# Fitting a nanobody to guanylate kinase

An isoleucine on a β-strand sits at the heart of this site on a Pasteurellaceae guanylate kinase, with helices on either side. Every effect on binding described here, like every structure, comes from computer prediction rather than experiment.

Target sequence: MKTIFILPPSREELKKRLVGRGQDSEETIAKRMAEAKSEISHYSEFDYVIVNDDFQQALSELKAILTAERLKLASQEIRHKALIEQLLAK

Starting nanobody: QVQLVESGGGLVQAGGSLRLSCAASGRTDSIGMMGWFRQAPGKEREIVGAIDWSGGSAYYADSVRGRVTISRDYAQNTVYLQMNSLKPEDTAVYYCAASGVEIKGIIIYEEAFEYWGQGTQVTVSS

Co-folded model of the target and the binder:
């Protein structure tokens, strides 16, 4: 099983997304920022990292990873066992 | 393949609580993450929250933060959505979904979820 970390494109974008629409206190926002930084500090434990600057590009990158994982030999041998046996017969 | 079956939906009064369940079966060893989504009539489907299958770390959308908790029963391959302080705007069909990858980040893409349940209706009366 593969792991993916999706990062915000900047500290400013991180804060903007954590503030949201609410009327959260400055203390609550600071707590969320600290939690986010703690999560981000584990980035090197992940198999893949995507920076979500442009939504469509980040989505395309995510889809590429998912497709690549599905195309691995071990997976494809199972998925296409009948075809491979047919092609190797006679 | 992974099959997902939601249960626990129904009618509840505003201010009340409801717990949804999602039982996973099939190739559950291929699951990296489970999520809850909802779709109100005439609106786009939106994430409610997600939980890592192995670590139990959870993400929650702002609209429900502080009012919901996602948990997992490791023995039964079941994920729960506990909803408290329910509001009429929480009325929707709730979907359970699973991904073959584990994703961390502020934004969790719906497109990462390959397997979906049929949905369960939650109606919150005023």
């Amino acid at each position: 099983m593969k792991t993916i970390f999706i990062l915000p494109p900047s500290r400013e974008e991180l804060k903007k997304r954590l503030v949201g629409r609410g009327q959260d206190s400055e203390e609550t926002i600071a707590k969320r920022m600290a939690e986010a930084k703690s999560e981000i500090s584990h980035y090197s434990e992940f198999d893949y990292v995507i920076v979500n600057d442009d939504f469509q590009q980040a989505l395309s990158e995510l889809k590429a990873i998912l497709t690549a994982e599905r195309l691995k030999l071990a997976s494809q041998e199972i998925r296409h066992k009948a075809l491979i046996e047919q092609l190797l017969a006679k | 393949q992974v099959q997902l079956v939601e249960s626990g939906g129904g009618l509840v009064q505003a201010g009340g609580s409801l717990r949804l369940s999602c039982a996973a079966s099939g190739r559950t060893d291929s699951i990296g993450m489970m999520g809850w989504f909802r779709q109100a009539p005439g609106k786009e489907r939106e994430i409610v929250g997600a939980i890592d299958w192995s670590g139990g770390s959870a993400y929650y959308a702002d609209s429900v933060r502080g009012r919901v908790t996602i948990s997992r029963d490791y023995a039964q391959n079941t994920v729960y959505l506990q909803m408290n302080s329910l509001k009429p705007e929480d009325t929707a069909v709730y979907y359970c979904a699973a991904s073959g990858v584990e994703i961390k980040g502020i934004i969790i893409y719906e497109e990462a979820f390959e397997y979906w349940g049929q949905g369960t209706q939650v109606t919150v009366s005023s």

Numbering is sequential along each chain, without an antibody scheme. The binder's CDR3 loop lies along the target strand, its Glu102 and Lys104 making backbone hydrogen bonds with target Lys2, Ile4 and that isoleucine, Ile6. Each step changes the incumbent, the best binder so far, and only improvements carry forward. Position 32 is in CDR1; all other changed positions are in CDR3.

## Glycine 32 to asparagine, glycine 105 to asparagine

Q: Does this variant bind more tightly or more loosely than the incumbent?

A: Far more loosely, the prediction says. The glycines graze target Met1 and target Phe5 and Ile6, respectively. The variant has no reliable pose, so contacts cannot explain the loss.

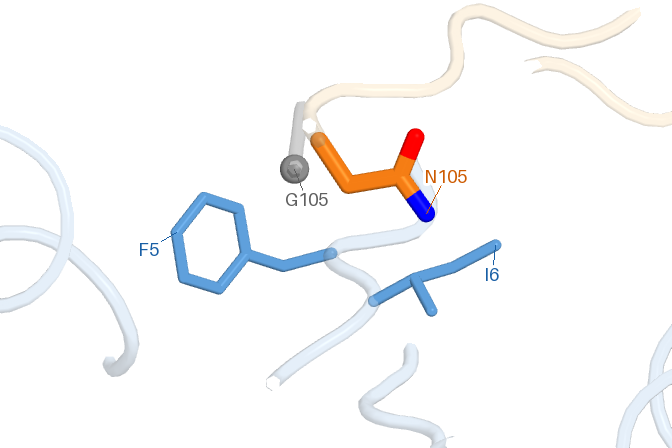
Glycine 105 to asparagine near target Phe5 and Ile6, with the old side chain gray, the new orange and the target blue. Here and below, any dashes link polar atoms that lie close in one sampled model; the description keeps to bonds found in a majority of the models.

## Glycine 100 to serine, isoleucine 106 to phenylalanine

Q: How does this pair alter the interaction?

A: The predicted interaction is enhanced, and both changes stay. Ile106 rests on target Leu14 and Arg17, whereas Phe106 reaches Phe5, Pro8, Leu14, Ala36 and Ile40. The ring plausibly fills this hydrophobic pocket better, though Ser100, lightly touching target Met1, Lys2 and Leu66, may contribute.

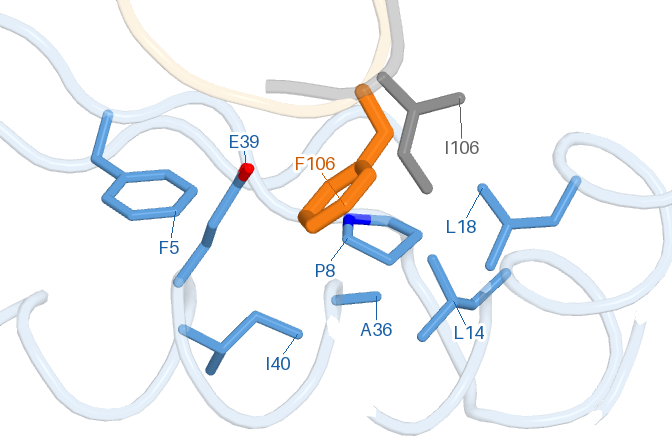
Isoleucine 106 to phenylalanine amid target Phe5, Pro8, Leu14, Ala36 and Ile40.

## Tyrosine 109 to glycine

Q: Is this an affinity-maturing change?

A: No, it erodes predicted affinity. Tyr109 covers target Ile6, Phe55 and Leu62 and hydrogen-bonds to Asn52; glycine keeps no stable contact, probably leaving that patch bare. Binder Phe106 also shifts from target Ala36 and Ile40 toward Ile6 and Leu7.

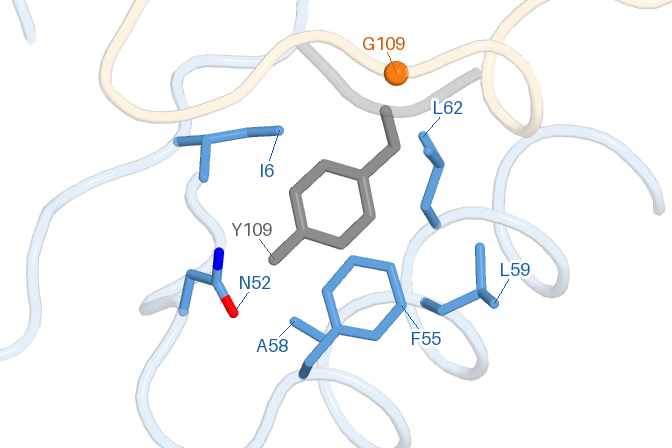
Tyrosine 109 to glycine beside target Ile6, Asn52, Phe55 and Leu62.

## Glycine 105 to leucine, tyrosine 109 to methionine

Q: Is binding tighter or looser with these?

A: Much looser, as modelled. Leu105 finds no lasting contact. Met109 lies against target Phe55, Ala58, Leu59 and Leu62 but gives up Ile6 and the Asn52 hydrogen bond. A flexible chain may replace a ring poorly, or position 105 may need glycine.

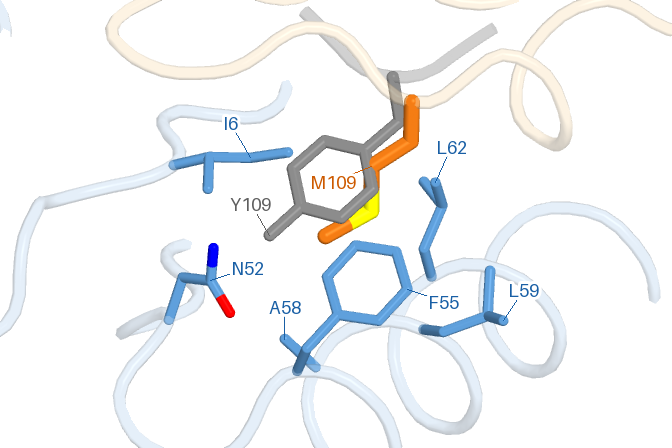
Tyrosine 109 to methionine against target Phe55, Ala58, Leu59 and Leu62.

## Isoleucine 103 to arginine, tyrosine 109 to arginine

Q: What do these arginines do to the interaction?

A: The computed interaction is greatly diminished, with no trustworthy pose. Ile103 normally sits on target Ile4 and Ile6, and Tyr109 on the neighboring hydrophobic patch. Burying charge at either is probably costly.

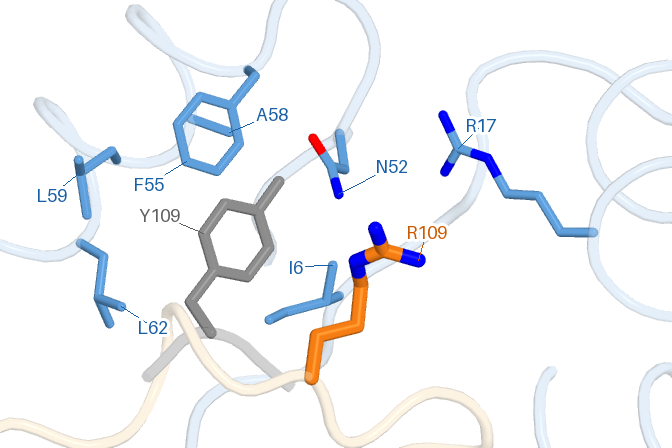
Tyrosine 109 to arginine near target Ile6, Phe55 and Leu62.

## Glycine 32 to serine, serine 100 to aspartate

Q: Would these changes mature affinity?

A: No, expected affinity falls. Ser32 settles against target Met1, and Asp100 forms a salt bridge with target Arg70. However, binder Glu102 loses target Met1 and binder Ala112 loses target Leu62, which may outweigh the gains.

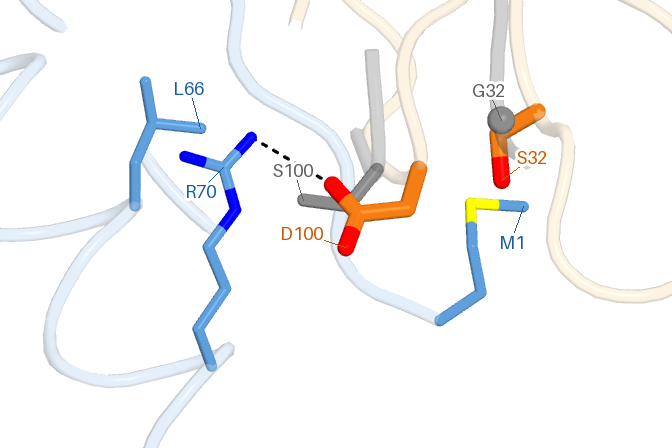
Serine 100 to aspartate and glycine 32 to serine, with target Met1, Leu66 and Arg70.

## Glycine 32 to tyrosine, serine 100 to valine

Q: Does this variant hold on more tightly or more loosely?

A: More loosely, by prediction. Val100 loses serine's light contacts. Tyr32 leans on target Met1 while binder Glu102 again lets go of it, suggesting that side chains at 32 compete for that methionine.

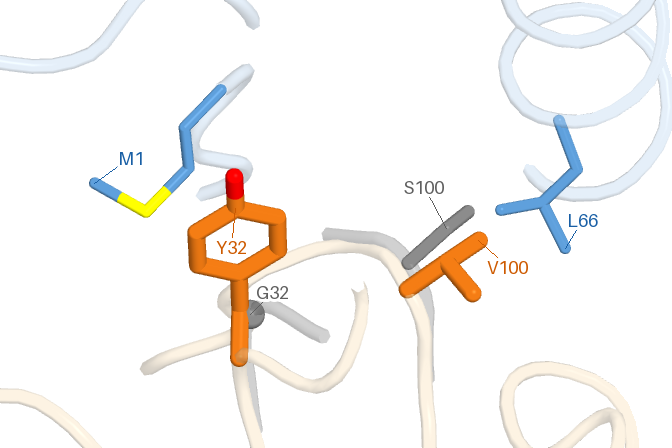
Glycine 32 to tyrosine and serine 100 to valine, near target Met1 and Leu66.

## Glycine 105 to glutamine, phenylalanine 106 to asparagine

Q: How does the interaction respond?

A: It is diminished in the model. Gln105 gains packing on target Ile6, but Asn106 makes no persistent contact in place of the ring's. A small polar group presumably suits that greasy pocket poorly.

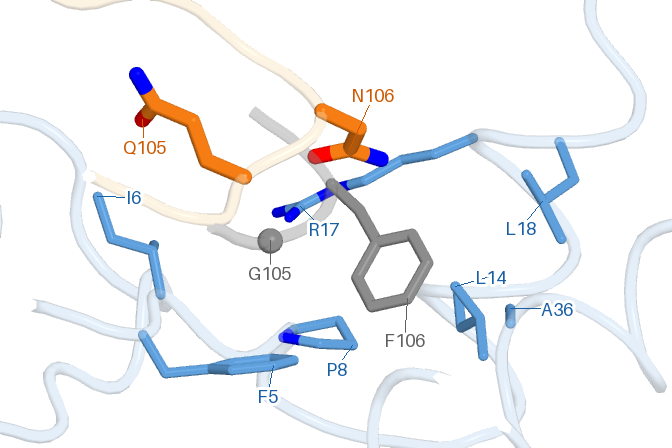
Phenylalanine 106 to asparagine and glycine 105 to glutamine, near target Phe5, Ile6, Pro8 and Leu14.

## Glycine 105 to arginine, phenylalanine 106 to methionine

Q: Does this pair count as affinity-maturing?

A: No, predicted affinity drops sharply, and no dependable pose emerges. Bulk and charge beside the target strand could be responsible, as could removing the ring from its pocket.

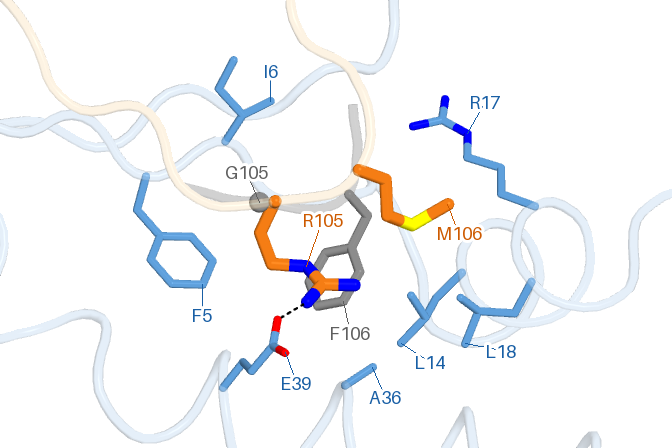
Phenylalanine 106 to methionine and glycine 105 to arginine, near target Phe5, Ile6, Leu14 and Ala36.

## Serine 100 to isoleucine, tyrosine 109 to tryptophan

Q: Is the result a tighter or a looser binder?

A: Tighter, by prediction, and it becomes the incumbent. Ile100 packs against target Glu69. Trp109 trades the hydrogen bond to target Asn52 for packing, keeps Ile6, Phe55 and Leu62, and adds Ala58 and Leu59, although binder Glu111 loses target Lys63. Broader coverage may help, but neither change is tested alone.

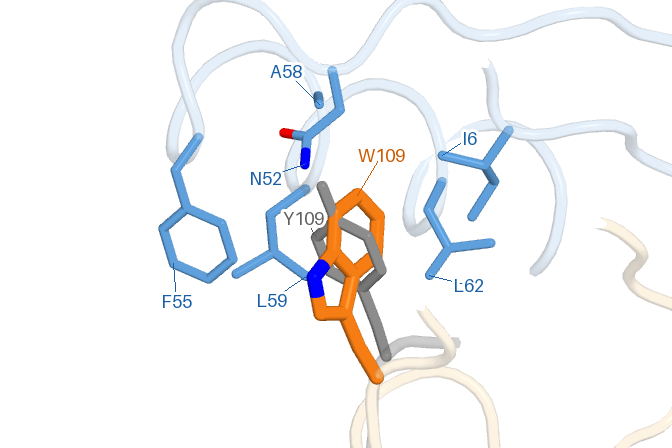
Tyrosine 109 to tryptophan over target Ile6, Asn52, Phe55, Ala58, Leu59 and Leu62.

## Valine 101 to leucine, alanine 112 to tyrosine

Q: What happens to the interaction here?

A: The modelled interaction weakens. Leu101 keeps valine's partners, target Lys2, Ile4 and Leu66. Tyr112, replacing a barely engaged alanine, takes up target Ile6 and Leu62 just as binder Trp109 loses them, so the rings seem to compete.

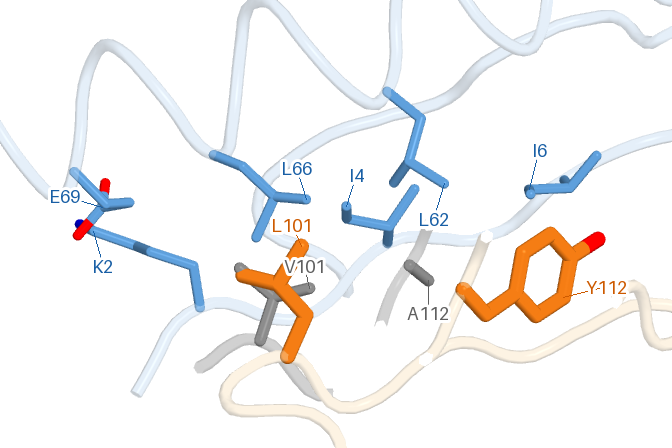
Valine 101 to leucine and alanine 112 to tyrosine, near target Ile4, Ile6, Leu62 and Leu66.

## Isoleucine 100 to leucine, valine 101 to isoleucine

Q: Do these changes mature affinity?

A: No, they severely erode computed affinity. Leu100 leaves target Glu69 and only skims Met1 and Lys2, while Ile101 retains valine's partners. The contacts scarcely explain so large a loss.

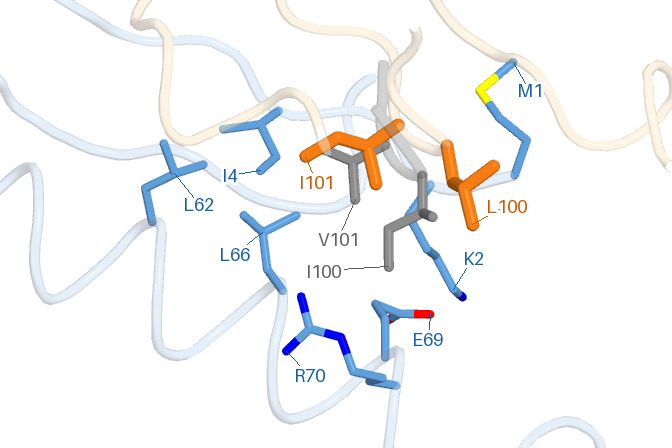
Valine 101 to isoleucine and isoleucine 100 to leucine, near target Lys2, Ile4, Leu66 and Glu69.

## Glycine 32 to serine, isoleucine 103 to arginine

Q: Does binding tighten or loosen?

A: It is predicted to loosen greatly, with no credible pose. Ser32 retains a pose in an earlier variant, whereas both Arg103 variants lack one. Suspicion therefore falls on the charge replacing isoleucine's packing on target Ile4 and Ile6.

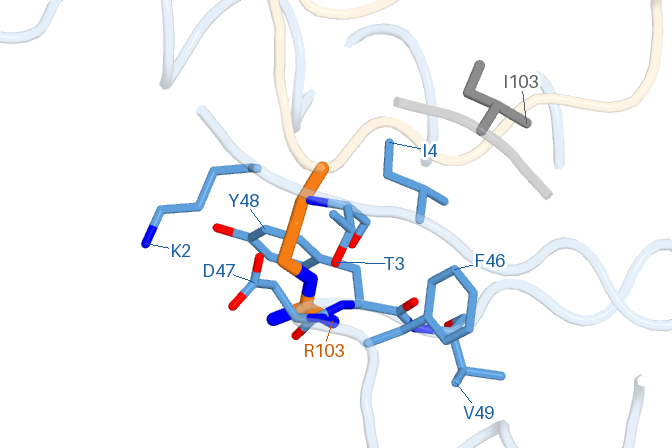
Isoleucine 103 to arginine, laid onto the earlier design's pose, near target Lys2, Ile4 and Phe46.

## Lysine 104 to phenylalanine, tryptophan 109 to tyrosine

Q: How do these changes affect the interaction?

A: The expected interaction is diminished. Phe104 preserves lysine's backbone bonds and its packing on target Phe5 and Phe46. Tyr109 regains the hydrogen bond to target Asn52 but loses Ala58 and Leu59. This fits a preference for tryptophan, though Phe104 may share responsibility.

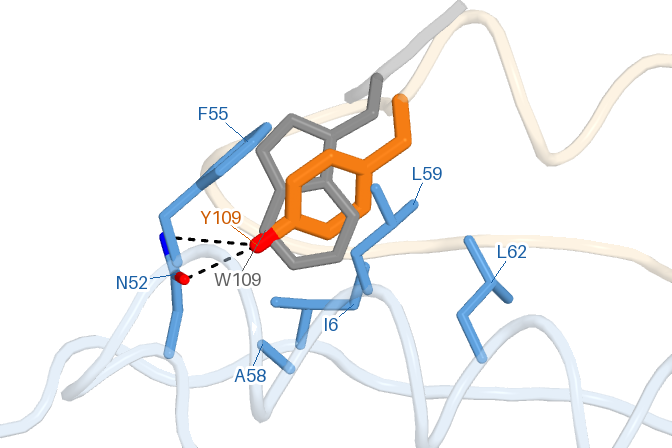
Tryptophan 109 to tyrosine beside target Asn52, Phe55, Ala58 and Leu59.

## Isoleucine 103 to leucine, phenylalanine 106 to methionine

Q: Would this be affinity maturation?

A: No, modelled affinity falls steeply. Leu103 still meets target Ile4 and Ile6, but Met106 holds only Leu18 and Ala36. An underfilled pocket is a plausible cause, despite a new salt bridge between binder Asp62 and target Arg32.

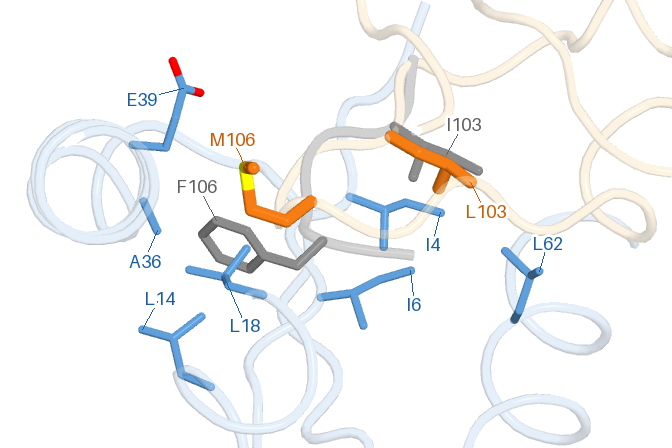
Phenylalanine 106 to methionine and isoleucine 103 to leucine, near target Ile4, Ile6, Leu18 and Ala36.

## Isoleucine 107 to glycine

Q: Does this variant bind more tightly or more loosely?

A: More tightly, the model predicts, and the change is kept. Ile107 only brushes target Ile6, Arg17 and Asn52, so little is sacrificed. With glycine next door, binder Phe106 gains backbone hydrogen bonds to target Ile6 and Asn52, perhaps because the loop can bend closer.

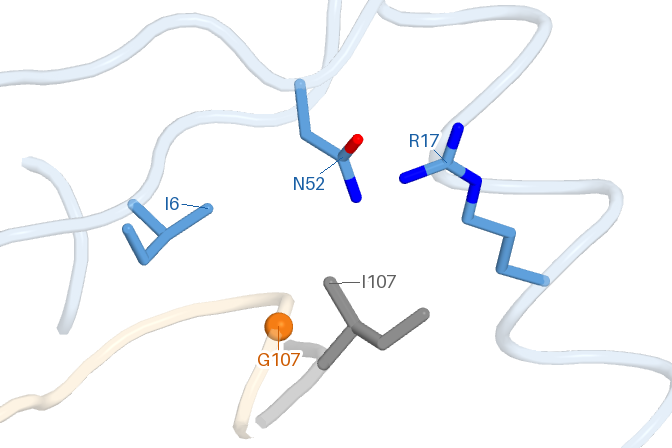
Isoleucine 107 to glycine near target Ile6, Arg17 and Asn52.

## What this target wants

The best design carries Ile100, Phe106, Gly107 and Trp109. It is predicted to bind far better than the start, with a confidently modelled interface.

Final sequence: QVQLVESGGGLVQAGGSLRLSCAASGRTDSIGMMGWFRQAPGKEREIVGAIDWSGGSAYYADSVRGRVTISRDYAQNTVYLQMNSLKPEDTAVYYCAASIVEIKGFGIWEEAFEYWGQGTQVTVSS

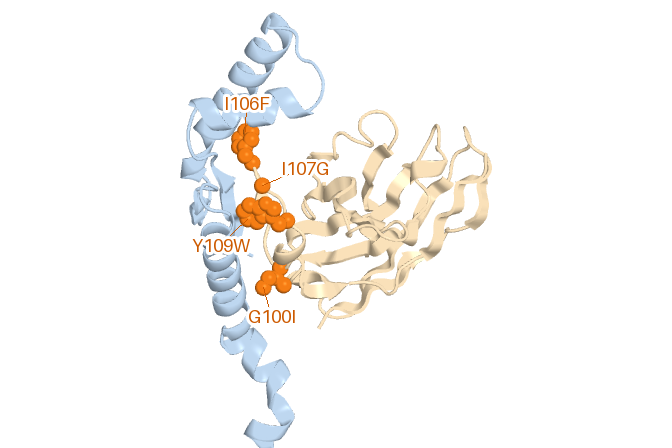
The final complex, target pale blue and binder pale orange, with side chains that differ from the start as orange spheres.

The predictions favor a CDR3 whose backbone pairs with the target strand through positions 102, 104 and 106, with glycine at 107 apparently easing the fit. Compact, branched side chains line that strand: Val101 against target Ile4 and Leu66, and Ile103 against target Ile4 and Ile6, with Ile100 nearby on target Glu69.

They also favor an aromatic anchor on each side: Phe106 among target Pro8, Leu14, Ala36 and Ile40, and Trp109 over target Ile6, Phe55 and Leu62.

They disfavor shrinking either anchor, charge at 103 or 109, bulk at 112, and replacing Gly32 or Gly105. Most of these warnings come from paired changes, so blame on any single position remains an inference.